User: The target is UPF0102 protein CWE09_08015 from Aliidiomarina: MNTRSTGTFYENKAESYLCRQGLTLVERNFRLSGGEIDLIMRDQEFWVFVEVKYRADSSTEHPLGQIRHTQLSRIKRSAKVYLYSKGLSEYLTPCRFDVVAITAYPADIIWLPNAF

The starting design is a 90-residue minibinder: MSEQIASDFSTFARAASGNPKLYEEFKRLAKRALKVAEKLSEKDQEAVARYLAAMARMVKRKGLSDEQLEFIADSIENMVDALEEEARRQ

The two are predicted to dock like this:
């Protein structure tokens, strides 16, 4: 499985996991110049913007430590654009930013709601 | 409407009670939010109330860390800033 296929595979795993938790998928891989959101989901009234992280094993740092601050800023900026495109107020629309970290060995999925 | 807003901020402050800085931040935001809400249309007051209720429900259902609560406070502050700016233009 190549690097691109690996990323898609883990994004699909994260989506399936979150759907089992009661969230509903809205969109995959929302792209802008300068930013991308892996998954956009709904949890009741919340718009949930999800960053999916993959790591080969659990020997590395906490999952949030693997996300650079510039990446987080880009995700937040992309979410504002997305909400605007839906005619939604970025200030009055309940939204949150979640992380799903998937570890291959040992196999594990960690969901960090409202992680950033 | 203002009773519900105050109640939701009480929820935030209780969740932050172990962190005095964050606790006081939520109390300060409550004062600002209640004041700006008086200047809003009925439709916008309802939108603010729905927004805060959604945040309060999330806080009640989950054991959030101080860092996660800080992100909630930042989001609420951004809302209040925007509403205060809008109110000055009217």
């Amino acid at each position: 499985m190549n690097t691109r296929s690996t990323g898609t595979f883990y994004e699909n795993k994260a989506e399936s996991y979150l759907c089992r938790q009661g969230l509903t998928l809205v969109e995959r891989n929302f792209r802008l110049s300068g930013g991308e959101i892996d998954l956009i989901m709904r949890d009741q009234e919340f718009w949930v913007f999800v960053e999916v992280k993959y790591r080969a094993d659990s020997s590395t740092e906490h999952p949030l430590g693997q996300i650079r601050h510039t990446q987080l800023s880009r995700i937040k900026r992309s979410a504002k654009v997305y909400l605007y495109s839906k005619g939604l107020s970025e200030y009055l629309t309940p939204c949150r930013f979640d992380v799903v970290a998937i570890t291959a060995y040992p196999a594990d999925i960690i969901w960090l709601p409202n992680a950033f | 409407m203002s009773e519900q807003i105050a109640s939701d901020f009480s929820t935030f402050a209780r969740a932050a009670s172990g962190n005095p800085k964050l606790y006081e931040e939520f109390k300060r935001l409550a004062k600002r939010a209640l004041k700006v809400a008086e200047k809003l249309s009925e439709k916008d007051q309802e939108a603010v109330a729905r927004y805060l209720a959604a945040m309060a429900r999330m806080v009640k259902r989950k054991g959030l860390s101080d860092e996660q609560l800080e992100f909630i406070a930042d989001s609420i502050e951004n809302m209040v800033d925007a509403l205060e700016e809008e109110a000055r233009r009217q």

Where do they meet?

Reply: The binder uses helices 3 and 4. Helix 3 lies against target E45, F46 and the loop from L92 to P94, while helix 4 reaches target Y91, L92 and the tail from P113 to F116. All structures and binding outcomes here are computed predictions, not measurements. Each candidate is built on the best design so far, the parent, and compared with it.

User: Briefly, what does A82Y do to binding?

Reply: A82Y is predicted to improve it, and this candidate becomes the parent. Both side chains at this helix 4 position rest on target Y91, but the aromatic ring probably offers more surface than a methyl group. Binder R61 also gains a salt bridge to target D43.

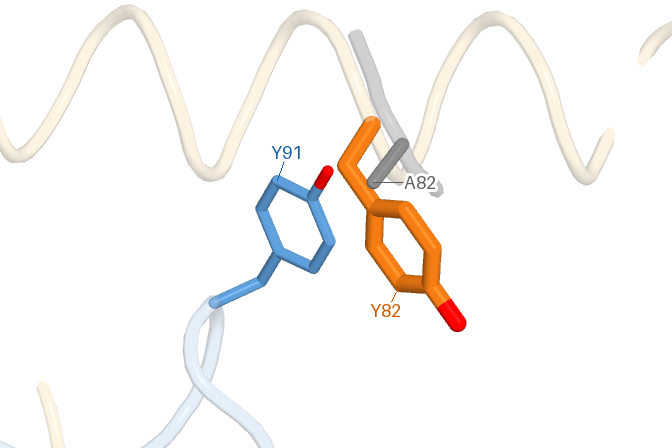
A82Y beside target Y91, with the old side chain gray, the new one orange and the target blue. In every panel, a dashed line is a polar contact in that particular model; the description keeps to bonds found in a majority of the models.

User: If Y51W were made, would binding suffer?

Reply: Yes, predicted binding suffers badly, so Y51 stays. On helix 3, tyrosine lies along target L92, T93 and P94. Tryptophan keeps P94 but trades the others for target F46, and binder M79 loses target L92. The larger ring seems to unsettle the fit along this loop.

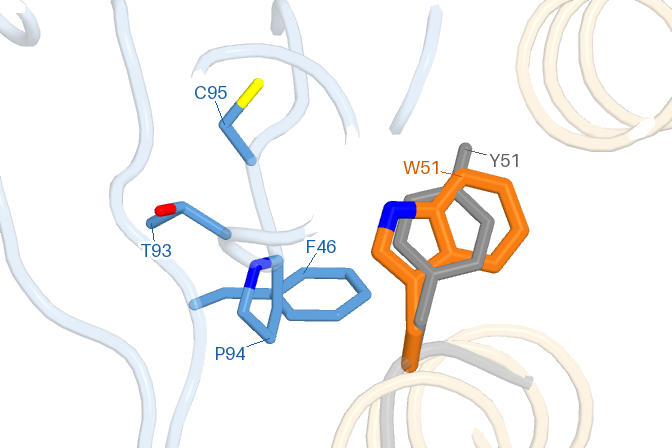
Y51W near target F46, T93 and P94, with the old binder laid onto the new pose.

User: Is A54G+M55I a stronger binder?

Reply: No, it is predicted to be far weaker and is dropped. In the parent's helix 3, A54 nestles against target E45, F46 and P94, and M55 touches target F46. The candidate cannot be placed reliably. Glycine may loosen the helix and branched isoleucine may fit poorly, but their effects cannot be separated.

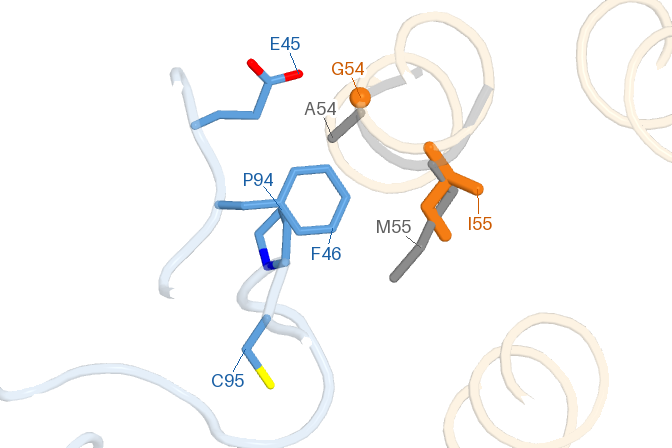
A54G+M55I laid onto the parent's pose, near target E45, F46 and P94.

User: Give a verdict on M55H: tighter, looser or the same?

Reply: Tighter, as modelled, and M55H is carried forward. Histidine keeps the contact with target F46 and adds target P94. A compact, flat ring may suit these two cyclic side chains better than flexible methionine does.

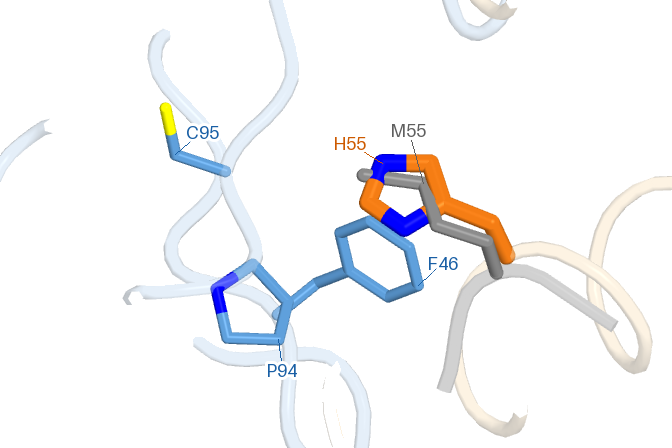
M55H beside target F46, P94 and C95.

User: Briefly, F71T and binding?

Reply: No real effect is predicted, so the parent keeps F71. On helix 4, phenylalanine leans on target A115 and F116, whereas threonine meets N114 and F116. Binder Q68 trades its backbone hydrogen bond to target N114 for packing. An aromatic ring appears dispensable here.

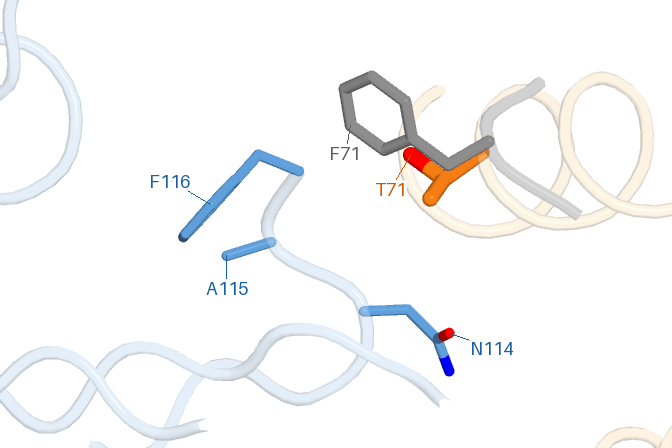
F71T beside target N114, A115 and F116.

User: Would binding suffer with V48W+M58V?

Reply: Yes, it is expected to suffer greatly, and the parent stands. Both changes are on helix 3, where V48 only grazes target L92 and M58 spans target F46 and N114. No dependable bound arrangement emerges. Tryptophan could crowd its surroundings, or valine could fall short of methionine's reach.

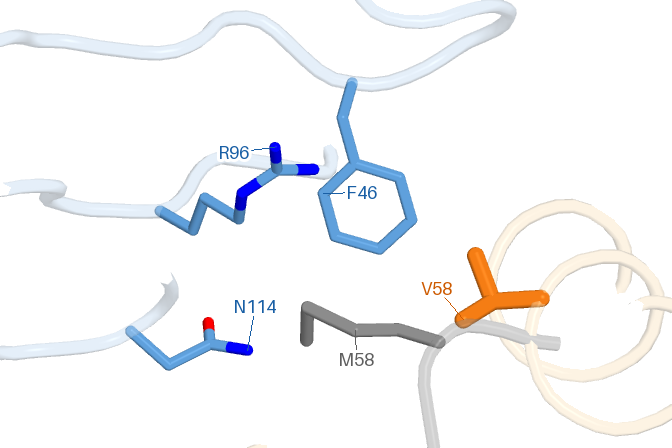
M58V beside target F46, R96 and N114.

User: Does M58E+M79L bind more strongly?

Reply: No, its computed binding is much weaker, so it is set aside. Glutamate still touches target F46 and forms a salt bridge with R96 and a hydrogen bond with N114. However, binder L79 on helix 4 only brushes target Y91 and L92, where methionine sat against L92, and binder H55 loses target P94. Lost packing or the cost of partly burying a charge may outweigh the new polar bonds.

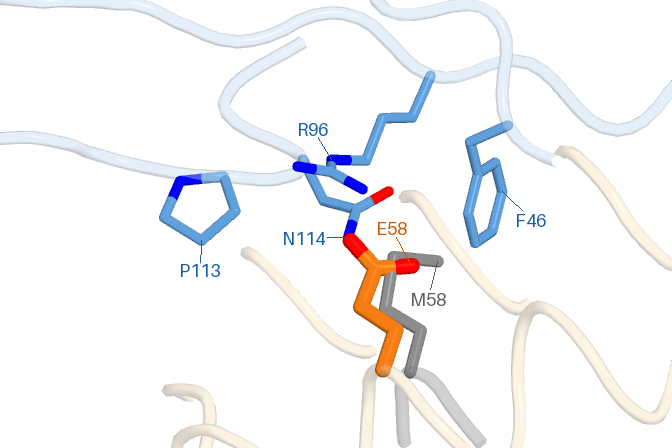
M58E among target F46, R96, P113 and N114.

User: Tighter, looser or the same with I72Y?

Reply: About the same in the prediction, so I72Y is not kept. On helix 4, isoleucine hardly reaches target N114, while tyrosine settles against target F46. Meanwhile binder A54 loses F46, and binder Q68 loses its hydrogen bond to target P113. Gains and losses plausibly cancel.

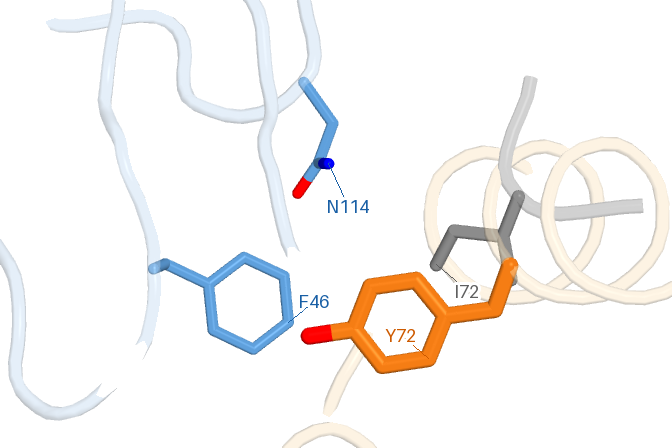
I72Y beside target F46 and N114.

User: In short, how does R61K+N78I affect binding?

Reply: Predicted binding hardly moves, and the parent stays. On helix 3, lysine gives up arginine's salt bridge to target D43 and only skims Q44. On helix 4, isoleucine rests on target Y91, which asparagine scarcely reached. These may offset each other, or neither may matter much.

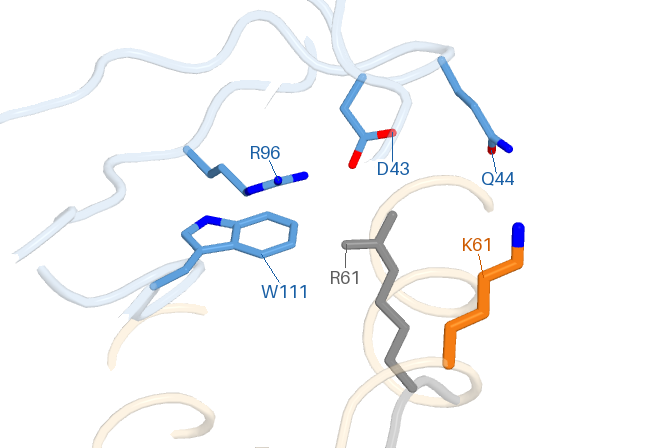
R61K near target D43, Q44, R96 and W111.

User: If A54M+Q68S were made, would binding suffer?

Reply: Yes, a large loss is predicted, and neither change is kept. The candidate has no trustworthy placement on the target. Methionine may overfill alanine's space by target F46 and P94. On helix 4, Q68 hydrogen bonds to the backbone of target P113, which serine may be too short to reach.

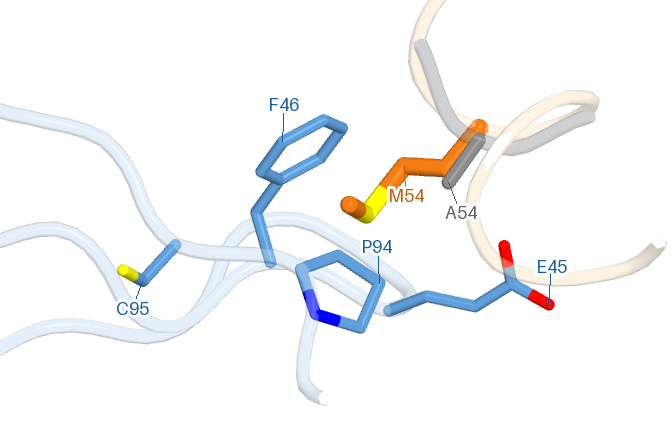
A54M laid onto the parent's pose, near target E45, F46 and P94.

User: Is the Q68Y+F71I variant a stronger binder?

Reply: No, it is modelled as far weaker and is discarded. Tyrosine retains the backbone hydrogen bond to target N114 but loses the bond to P113, while isoleucine covers target N114, A115 and F116. Binder H55 and M58 also lose target P94 and N114, respectively. Since position 71 tolerates threonine, suspicion leans toward Q68Y, though this pair cannot establish that.

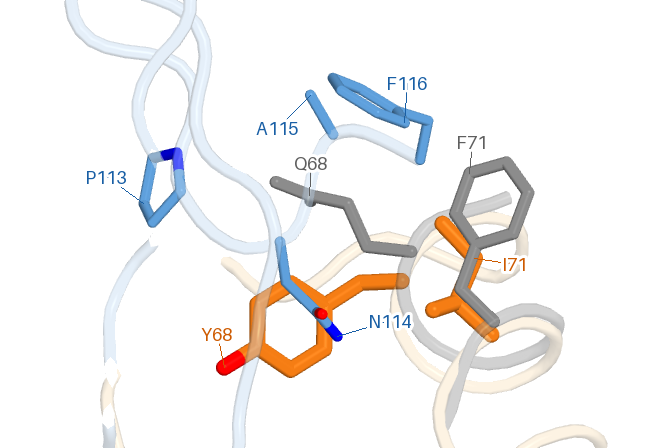
Q68Y+F71I along target P113, N114, A115 and F116.

User: What is the verdict on A54K+F71R?

Reply: Much looser, by prediction, so the parent is unchanged. No reliable complex is available to explain it. Both changes put long, positively charged side chains where nonpolar ones met target F46, P94, A115 and F116, a surface that probably offers little compensation for burying charge.

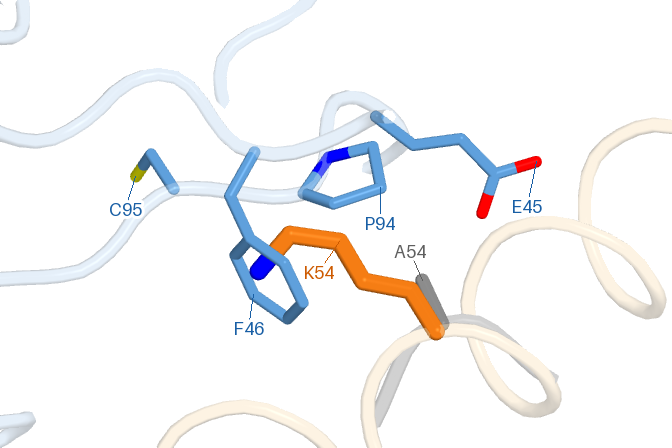
A54K laid onto the parent's pose, near target E45, F46 and P94.

User: Briefly, R61V+I72S and binding?

Reply: The pair improves predicted binding and joins A82Y and M55H in the parent. Serine hydrogen bonds to target N114, which isoleucine only grazed, so a small polar group may suit that amide. Valine loses the salt bridge to target D43 and makes no lasting contact. Nearby, binder R57 gains a hydrogen bond to target Q44, and binder K62 settles on target W111 and P113, although binder A54 and H55 lose target E45 and P94, respectively. Neither change can be credited alone.

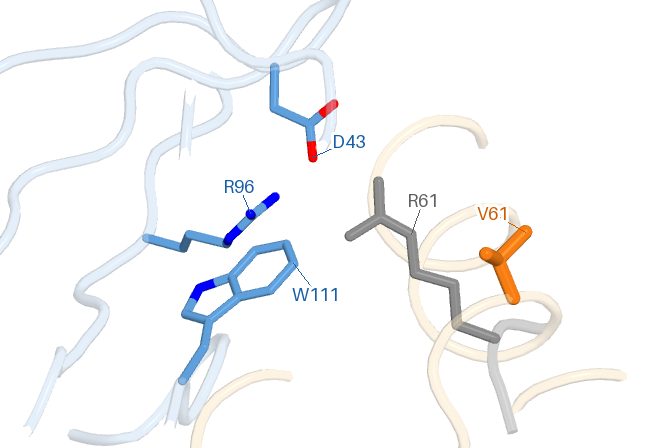
R61V near target D43, R96 and W111.

User: Would S75R make binding suffer?

Reply: No, it is expected to hold steady, and S75 is retained. This helix 4 serine has no consistent partner, whereas arginine lies against target F97 and hydrogen bonds to N114 and the F116 backbone. It also approaches target K76, and repulsion between the positive charges may cancel those gains.

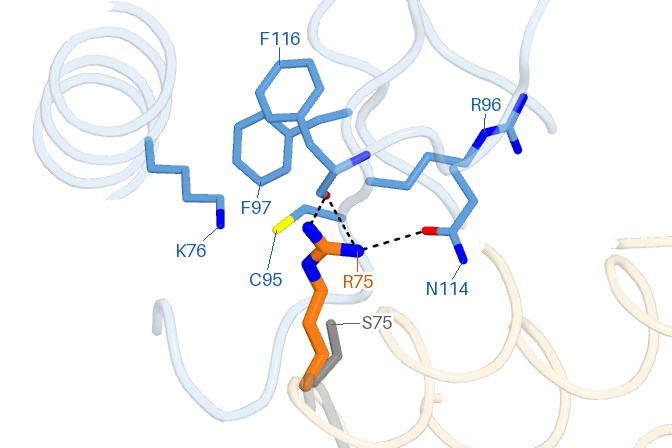
S75R among target K76, F97, N114 and F116.

User: Is H55I+R57K a stronger binder?

Reply: No, it is predicted to be weaker and is not adopted. On helix 3, isoleucine still meets target F46, and lysine keeps arginine's hydrogen bond and packing with target Q44. Binder K62 even gains a salt bridge to target D43. The contacts do not explain the decline.

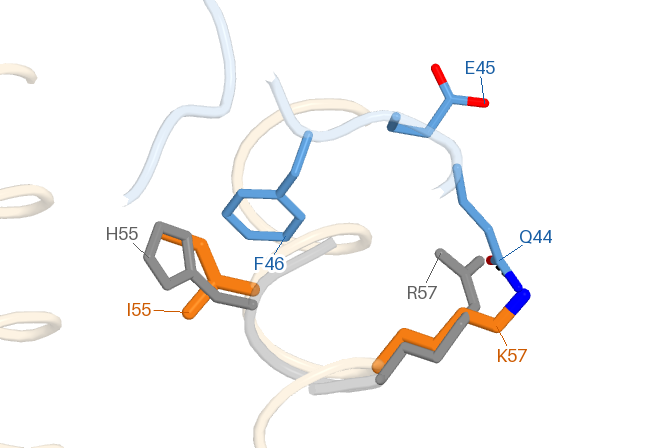
H55I+R57K beside target Q44, E45 and F46.

User: Give a verdict on Y51F: tighter, looser or the same?

Reply: About the same, as computed, so the parent keeps tyrosine. Phenylalanine lies along the same target residues, L92, T93 and P94. Taken with Y51W, this suggests that the ring's size and shape matter more than its hydroxyl.

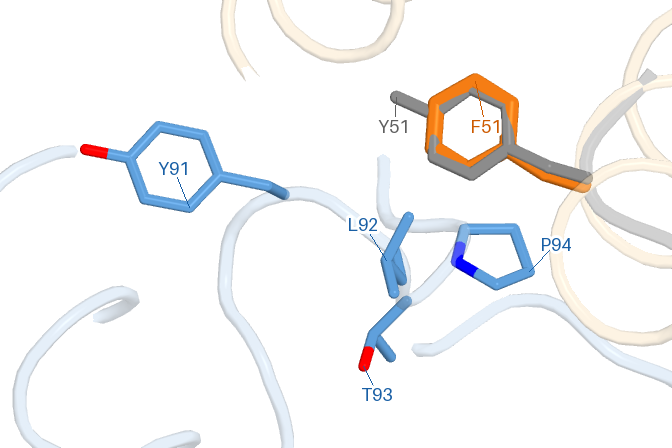
Y51F beside target Y91, L92, T93 and P94.

User: Which design comes out best overall?

Reply: The one carrying M55H+R61V+I72S+A82Y. Its predicted binding is far better than the starting design's, and its interface is modelled with confidence.

Its sequence is: MSEQIASDFSTFARAASGNPKLYEEFKRLAKRALKVAEKLSEKDQEAVARYLAAHARMVKVKGLSDEQLEFSADSIENMVDYLEEEARRQ

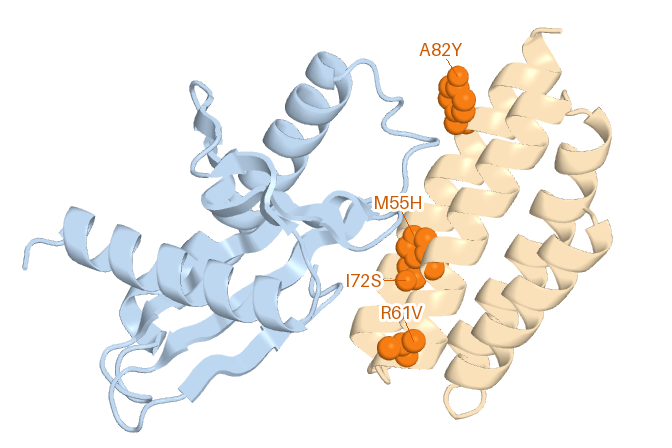
The final complex, with the target pale blue, the binder pale orange and side chains that differ from the start as orange spheres.

User: What does this target want from a binder?

Reply: The predictions favor close, largely nonpolar packing over target F46 and the Y91 to P94 loop. On binder helix 3, that means tyrosine or phenylalanine at 51, histidine at 55, and probably a small alanine at 54 and a long, uncharged methionine at 58. On helix 4, they favor tyrosine at 82 against target Y91, while binder A47, M79, Y82 and L83 gather around target L92.

Along the target's tail, the favored design uses hydrogen bonds, from binder Q68 to target P113 and N114 and from binder S72 to N114. Binder R57 and K62 engage target Q44 and W111, respectively. Position 71 accepts threonine as well as phenylalanine, and the salt bridge from 61 appears unnecessary.

The predictions argue against tryptophan at 51. They also caution against glycine or long side chains at 54, valine or glutamate at 58, isoleucine at 55 and replacing Q68, although each of those appears only alongside another change. Extra polar bonds alone do not ensure better predicted binding, particularly when packing is lost or like charges come together.